# Mutating a minibinder against a ribosomal-protein-alanine N-acetyltransferase

The starting design was a helical minibinder of 74 residues that lay with its third helix against the target, a ribosomal-protein-alanine N-acetyltransferase from unclassified Nitrospirota. All structures, and all judgments of stronger, weaker or unchanged binding, were computed rather than measured.

Target sequence: MGKATGITIDFMKKEDLDQVMAIEQSSFSMPWSRNLFLSEFRSPSVSRLLVALVPDAPVRTIAGYLVFWLVAGEMHILNLATATGSRRLGIARRLVLAGLRHGYAKDARRAFLEVRVSNDPARKLYSSLGFTGTAVRRDYYDDPLEDAVLMTLEEGAFKSLVASLQEH

Starting design: MSEIEKVLEATRKKLGSDVPDWARLAIEDIRGAKGASPVDRIHLVKLFRIIIRILKRQFPDEDYSEFDELADKV

Modelled complex:
């Protein structure tokens, strides 16, 4: 079974930013500004912005997004969010897998991110993809003040994960 | 500034990307950030730390304390 009806992954367009900002503001106590999202569009050799699209919507409707950098053989996940609803972790997982596949095709061989130590759903998601916690960064986050876990996908696990993703 | 420029030039030669130019813009934004929101500054510091992590991997013998101090300012 190739593609079923469901969420598709596409590159973010500037016209998506109203919906992206709504999700961002509802998702984080310290949301990115619109200008910060716009700055990522100005660095296309490094920055990648993906969206998950709601299927069969009458207009282009954003269910989630992922922003990451590709630099020096490394992928750095910078922001991930999903709209509220029953399929949040499935959407987040599909966004991350699409980003990892794209990054690997662009010669990334390791991937990195930071998450709040209290963010158990995100940590479980990334662990299920082969990321492991490799460092703790004290007082990394504000509002509230909180440590971060640095999670890393090492080259062997990255290659194995991408190899397991067969194109239809 | 000469240490930063030396590190950025080595980065340009080694990484083969626009990371050094992006790093320069990020440094300028942080140093000149009057009116930047706290979130924008935190994000730029995070991106700067990613660049520094890469540089430390590639050039472990260089002094990165100035970069770390700059990244820690709000």
């Amino acid at each position: 079974m190739g593609k079923a009806t469901g969420i598709t992954i596409d590159f973010m367009k500037k016209e998506d930013l109203d919906q992206v900002m709504a999700i961002e503001q509802s998702s984080f106590s310290m949301p990115w500004s619109r200008n910060l999202f716009l700055s990522e569009f100005r660095s296309p050799s490094v920055s990648r912005l993906l969206v998950a699209l709601v299927p069969d919507a009458p207009v282009r409707t954003i269910a989630g997004y992922l922003v990451f950098w590709l630099v020096a053989g490394e992928m750095h996940i910078l922001n991930l969010a999903t709209a509220t609803g029953s399929r949040r972790l499935g959407i987040a997982r599909r966004l991350v897998l699409a980003g990892l596949r794209h990054g690997y095709a662009k010669d990334a061989r390791r991937a990195f991110l930071e998450v709040r130590v209290s963010n158990d759903p995100a940590r479980k998601l990334y662990s299920s993809l082969g990321f492991t916690g490799t460092a703790v960064r004290r007082d990394y986050y504000d509002d509230p003040l909180e440590d971060a876990v640095l999670m890393t996908l090492e080259e062997g696990a990255f290659k194995s994960l991408v190899a397991s993703l067969q194109e239809h | 500034m000469s240490e930063i420029e030396k590190v950025l030039e080595a980065t340009r030669k080694k990484l083969g990307s626009d990371v050094p130019d992006w790093a320069r813009l990020a440094i300028e934004d942080i140093r000149g950030a009057k009116g930047a929101s706290p979130v924008d500054r935190i994000h730029l510091v995070k991106l700067f730390r990613i660049i520094i992590r890469i540089l430390k991997r590639q050039f472990p013998d260089e002094d990165y304390s100035e970069f770390d101090e700059l990244a820690d300012k709000v």

At one end of helix 3, binder Val39 rested on target Met30 and Trp32, and binder Asp40 hydrogen-bonded to target Ser33. The binder's His43, Leu47, Ile50 and Ile54 covered a largely hydrophobic surface that included the target's Leu36, Trp69, Val71, His76 and Leu78. Binder Lys46 and Arg57 formed salt bridges with target Glu114 and Glu74, respectively.

Step 1. The V39A variant showed better predicted binding than the starting design. Valine in helix 3 had touched target Met30 and Trp32, whereas alanine touched only Met30. Binder Asp40 gained a hydrogen bond to the backbone of target Ser33, and binder Ala26 met target Trp69. The smaller side chain may have let the helix settle more comfortably against this target loop. The variant became the current lead.

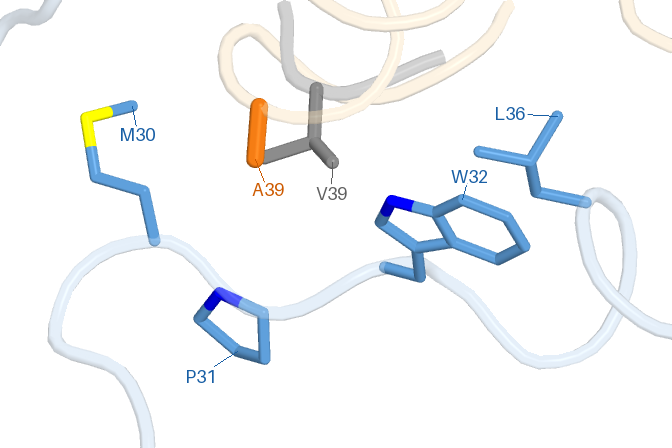
V39A near target Met30, Pro31, Trp32 and Leu36, with the old side chain gray, the new one orange and target residues blue. Only one of the repeated predictions is pictured each time, with dashes for its possible hydrogen bonds; the discussion ignores those that don't recur across predictions.

Step 2. It seemed that D40E, placed in the current lead, was inconsequential for predicted binding. The longer glutamate in helix 3 kept a hydrogen bond to target Ser33, but lost aspartate's bond to that residue's backbone and its contact with target Leu36. New packing nearby, including binder Pro38 against target Met30, may have offset the losses. Asp40 was retained in the binder.

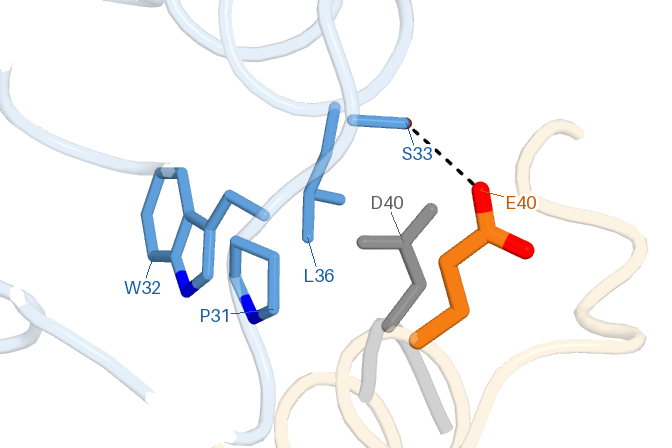
D40E with target Pro31, Trp32, Ser33 and Leu36.

Step 3. Basically, R53L pushed predicted binding downward. The arginine in helix 3 had formed a salt bridge with target Glu74, which an uncharged leucine could not supply. That loss was a plausible cause, although the variant could not be placed reliably on the target, leaving its contacts unknown. The mutation was dropped.

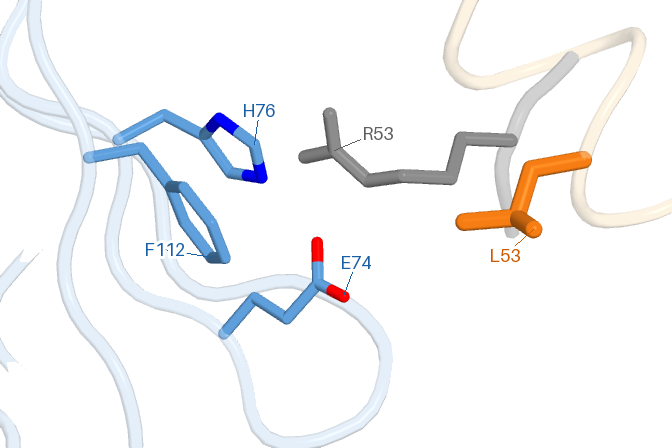
R53L with target Glu74, His76 and Phe112.

Step 4. When A39Q, D40F and L47F were computed together against the current lead, the outcome was negative for binding. In helix 3, the alanine had touched target Met30, the aspartate had bonded to target Ser33, and the leucine had lain against target Trp69 and Leu78. All the replacements were larger, so crowding was possible, but no trustworthy bound arrangement emerged and no single mutation could be blamed. None was kept.

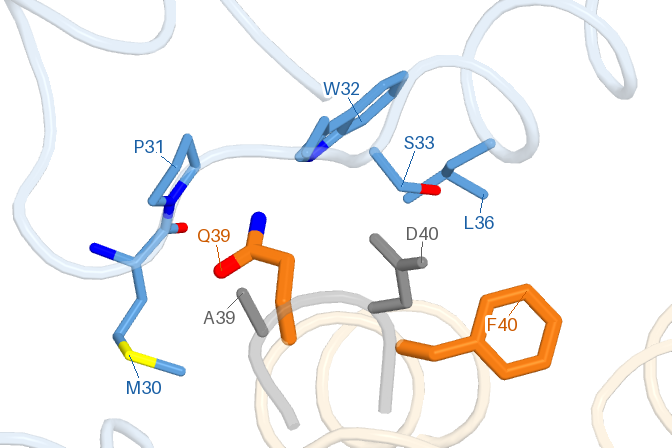
A39Q and D40F with target Met30, Trp32, Ser33 and Leu36.

Step 5. The binder was next modified through W22K, and its predicted affinity rose sharply. Tryptophan in helix 2 had leaned on target Val71. Lysine instead made a salt bridge with target Glu40, hydrogen-bonded to target Ser43, and lay against target Val46 and Trp69. A charged tip on a long hydrocarbon stem probably suited this mixed surface. The binder also shifted, bringing its Asp18, Val19 and Leu25 onto target Ser45, Val71 and Arg42, respectively, while a few earlier contacts disappeared. This became the current lead.

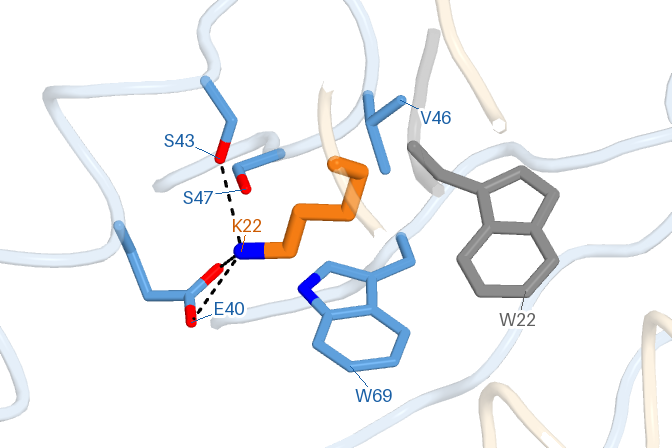
W22K with target Glu40, Ser43, Val46 and Trp69, the old binder overlaid on the new pose.

Step 6. Together, E28K, I42H and I50Y rendered the binder less sticky toward the target in the prediction. In helix 2, lysine lost glutamate's faint contact with target Arg42. In helix 3, histidine stayed on target Met30 and added a hydrogen bond to target Asp142. Tyrosine kept the packing against target Trp69 and His76, hydrogen-bonded to the latter, and reached target Leu78 and Glu114. These richer contacts did not explain the decline, and the set was discarded.

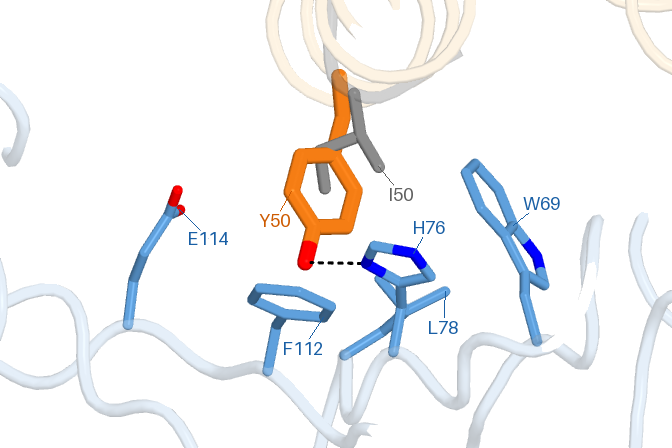
I50Y with target Trp69, His76, Leu78 and Glu114.

Step 7. The K6Q variant showed essentially unchanged predicted binding. Neither lysine nor glutamine at this helix 1 position made lasting contact with the target, so exchanging one polar side chain for another probably mattered little. A few packing contacts changed elsewhere, and the current lead stayed as it was.

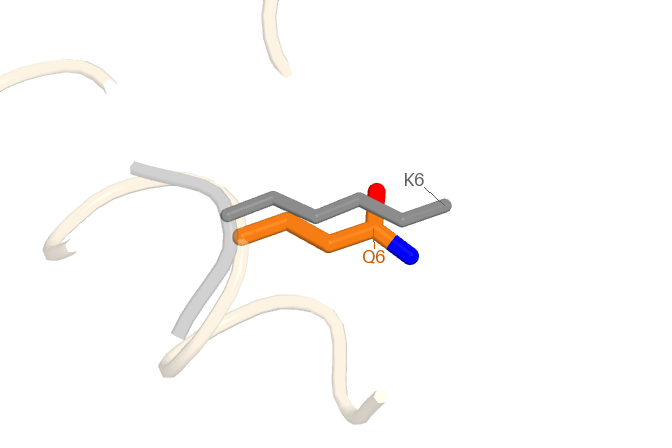
K6Q, with no target residue near enough to draw.

Step 8. It seemed that R57H, placed in the current lead, was strongly unfavorable to predicted binding. Arginine in helix 3 had formed a salt bridge with target Glu74, despite the nearby positive charge of target Arg110. Histidine, shorter and mostly neutral, made no stable contact, and binder Lys22, Leu25 and Lys46 each lost an interaction too. The bridge was apparently worth more than any relief from repulsion. The arginine stayed.

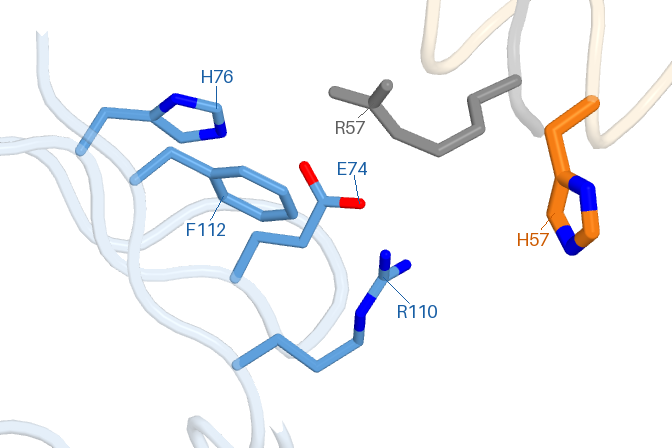
R57H with target Glu74, His76, Arg110 and Phe112.

Step 9. Basically, I42F moved predicted binding neither up nor down. Phenylalanine in helix 3 kept isoleucine's contact with target Met30 and also reached target Tyr141. However, binder His43, Lys46 and Leu47 each gave up a contact, suggesting that the ring fitted at some cost to its neighbors. It was not carried forward.

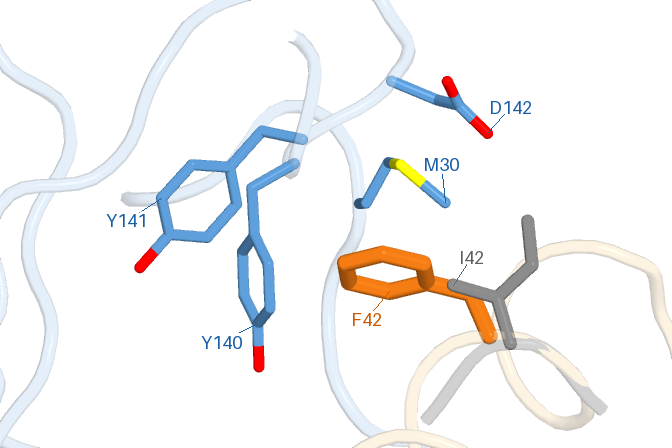
I42F with target Met30, Tyr140, Tyr141 and Asp142.

Step 10. Computed against the current lead, the combination of E28Q, L47Y and R53L was strongly negative for binding. Glutamine lost a marginal contact with target Arg42. Tyrosine kept the hydrophobic partners of binder Leu47 and added a hydrogen bond to target Glu40. Binder Arg53 had by now paired with target Glu114, whereas leucine merely grazed target Arg137. The bridge from binder Asp29 to target Arg42 also vanished. Step 3 made R53L a likely contributor, without clearing the other mutations. All were dropped.

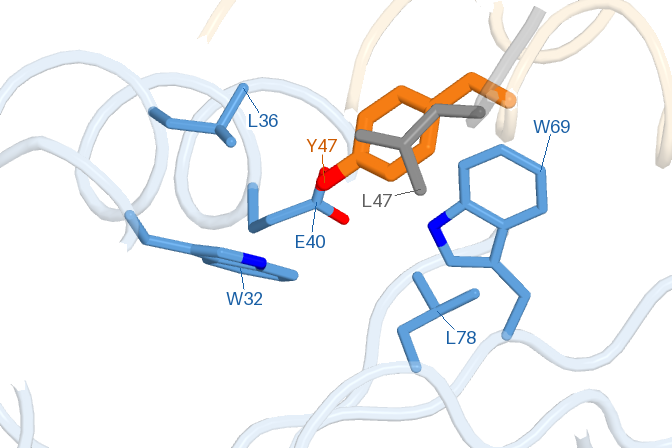
L47Y with target Trp32, Leu36, Glu40, Trp69 and Leu78.

Step 11. The binder was modified through K22R, L25K and D29N, and its predicted affinity fell steeply. All three lay in helix 2. Arginine kept the hydrogen bond to target Ser43 but lacked lysine's salt bridge with target Glu40. The other replacements lost steady contact altogether, removing leucine's packing on target Arg42 and Ser43 and aspartate's bridge to that arginine. The binder shifted as well. Losing these charge pairs probably hurt, though the effects could not be separated. The current lead stood.

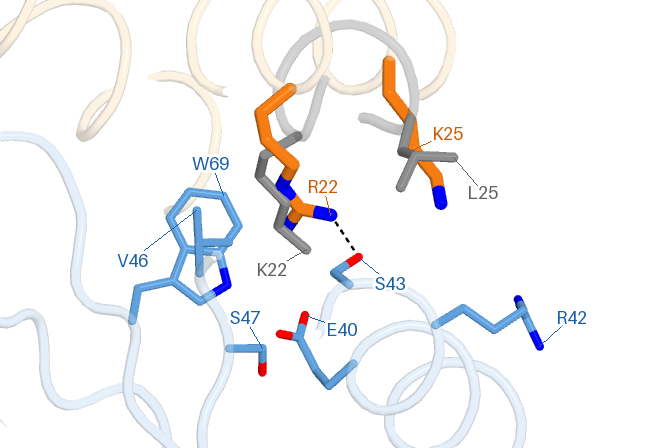
K22R and L25K with target Glu40, Arg42, Ser43, Val46 and Trp69.

Step 12. In the model, V7I, I51M and D63F rendered the binder far less sticky toward the target. Binder positions 7, in helix 1, and 63, in a loop, had no lasting target contact before or after. In helix 3, methionine lost isoleucine's contact with target Trp69. The binder moved, and its Lys22 and His43 lost hydrogen bonds to target Ser43 and Met30. The contacts did not reveal which mutation caused this, and the set was rejected.

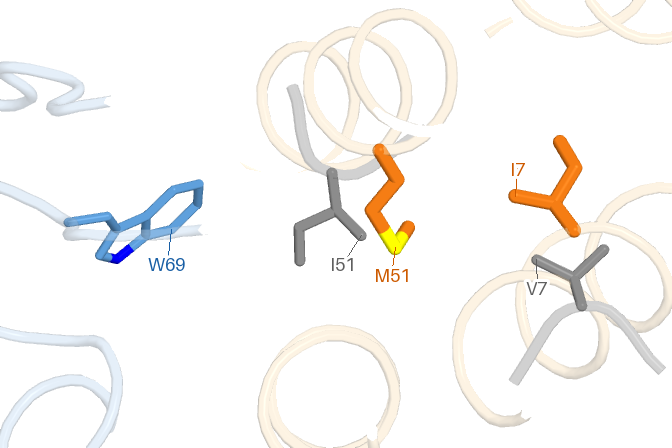
I51M and V7I with target Trp69.

Step 13. The variant carrying D18T, E28Q and R53Y showed much poorer predicted binding. In helix 2, threonine exchanged aspartate's hydrogen bond to target Ser45 for packing against target Val46, and glutamine again lost the slight touch on target Arg42. In helix 3, tyrosine found no steady partner in place of arginine's bridge to target Glu114. This fitted a need for arginine there, but did not isolate it. Nothing was kept.

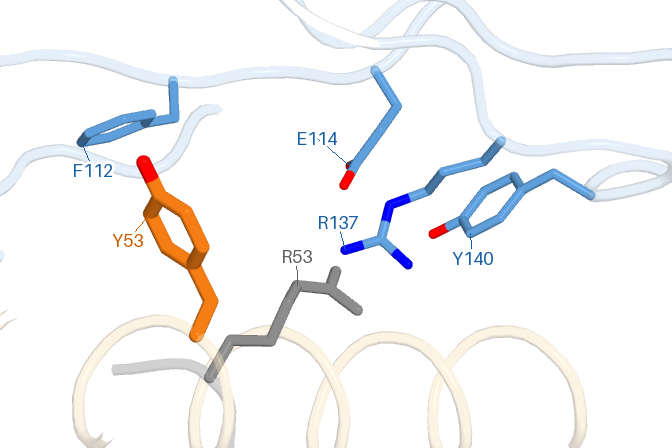
R53Y with target Phe112, Glu114, Arg137 and Tyr140.

Step 14. It seemed that V7I, I51M and I54V, placed together in the current lead, were favorable to predicted binding. Binder position 7 remained off the interface, methionine kept the contact with target Trp69, and valine in helix 3 sat on target Val71 and His76 just as isoleucine had. The unchanged partners did not explain the gain. Because V7I and I51M also appeared in step 12, the contrast pointed to harm from D63F, help from I54V, or both. All three mutations entered the current lead.

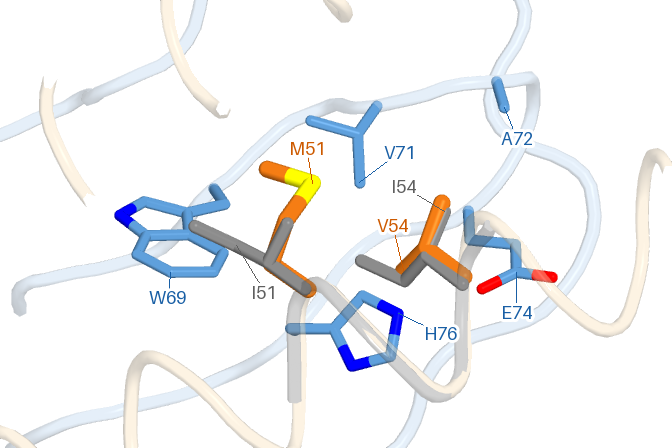
I54V and I51M with target Trp69, Val71, Ala72 and His76.

Step 15. Basically, I30V pushed predicted binding far downward. Neither side chain at this helix 2 position steadily touched the target. Yet binder Leu25 left target Arg42 and binder His43 left target Met30, even as binder Lys46 gained a bridge to target Glu114. Removing one methyl group may have disturbed the binder's internal packing and thus how its helices met the target. The isoleucine was retained.

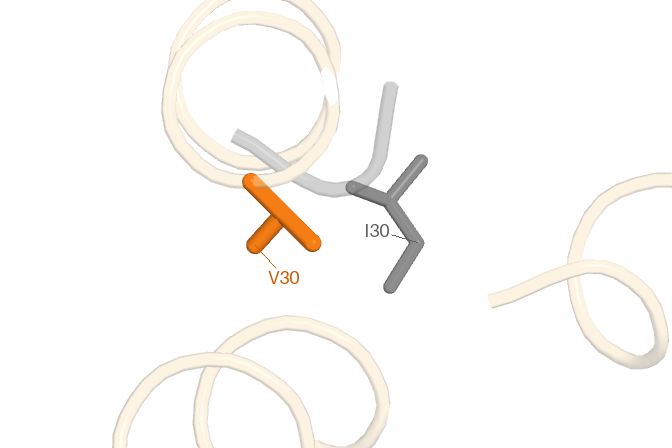
I30V, with the old binder overlaid on the new pose and no target residue near enough to draw.

Step 16. For I27V, computed against the current lead, the outcome was strongly negative for binding. This helix 2 position made no persistent target contact in either form, and no contacts changed elsewhere, so the interface offered no explanation. A role in supporting the binder's fold was possible but unproven. The mutation was set aside.

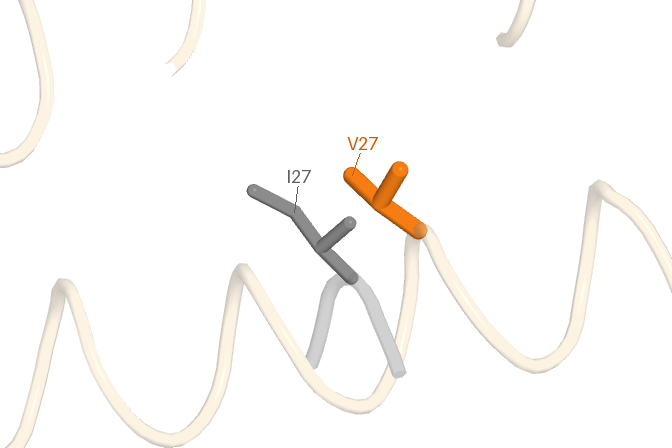
I27V, with the old binder laid onto the new pose and no target residue within drawing range.

Step 17. The binder was modified through R53G, and its predicted affinity fell sharply. Glycine removed the salt bridge with target Glu114, while binder Leu25 and Asp29 both lost hold of target Arg42. Glycine also tends to destabilize helices, but variants with leucine or tyrosine here had fared poorly too, making the missing arginine the simplest shared explanation. The current lead was unchanged.

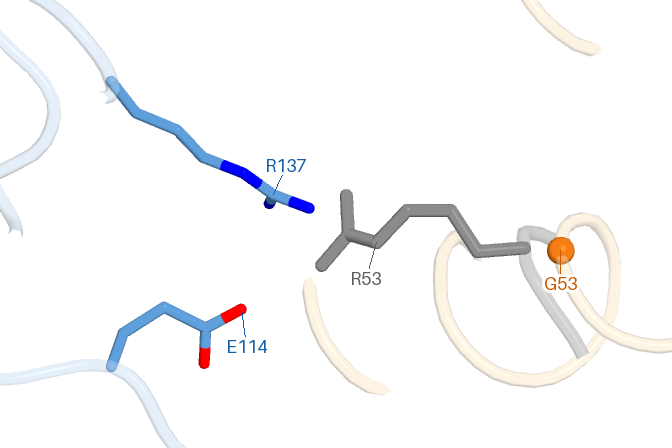
R53G with target Glu114 and Arg137.

Step 18. As modelled, V19W rendered the binder much less sticky toward the target. Valine in helix 2 had nestled against target Val71 and Ala72. Tryptophan kept the former and traded the latter for target Val46, while binder Met51 lost contact with target Trp69. The large ring may have been too bulky to let both helices seat closely. It was not adopted.

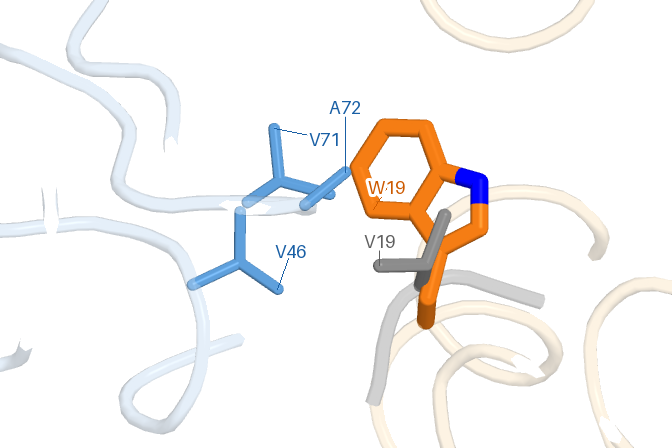
V19W with target Val46, Val71 and Ala72.

The best design overall came from step 14. It carried V7I, W22K, V39A, I51M and I54V, had a confidently modelled interface, and was predicted to bind far better than the starting design.

Final design: MSEIEKILEATRKKLGSDVPDKARLAIEDIRGAKGASPADRIHLVKLFRIMIRVLKRQFPDEDYSEFDELADKV

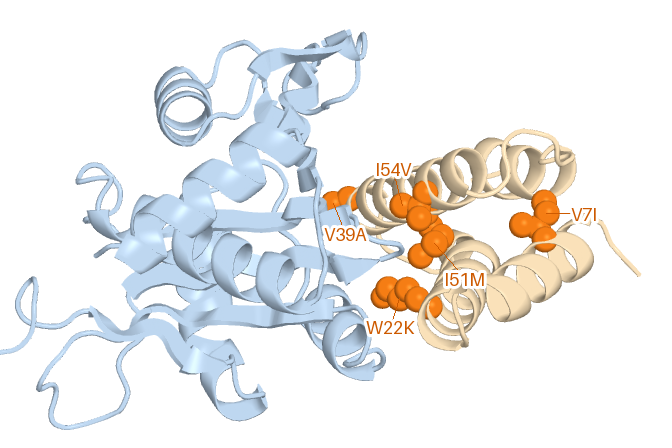
The whole final complex, with the target pale blue, the binder pale orange and side chains that differ from the start as orange spheres.

Against this target, the predictions favored two helices presenting a hydrophobic center flanked by charge pairs. On helix 3, the binder's Leu47, Ile50, Met51 and Val54 supplied nonpolar side chains for target Trp69, Val71, His76 and Leu78. Long, positive side chains at binder positions 53 and 57 reached target Glu114 and Glu74. At the other end, a small alanine was preferred at binder position 39, and either acidic residue served at position 40. Binder His43 and Lys46 hydrogen-bonded to the backbones of target Met30 and Tyr140, though neither was varied.

On helix 2, the predictions favored lysine at position 22, which gave the largest gain and engaged target Glu40, Ser43 and Trp69. They also favored a compact valine at binder position 19, with binder Leu25 and Asp29 offering packing and a negative charge to target Arg42. They argued against replacing binder Arg53 or Arg57, placing a bulky ring at position 19, or trimming binder Ile27 or Ile30, even though these isoleucines lacked steady target contact. Extra contacts from larger aromatic side chains were not, by themselves, a sign of better predicted binding.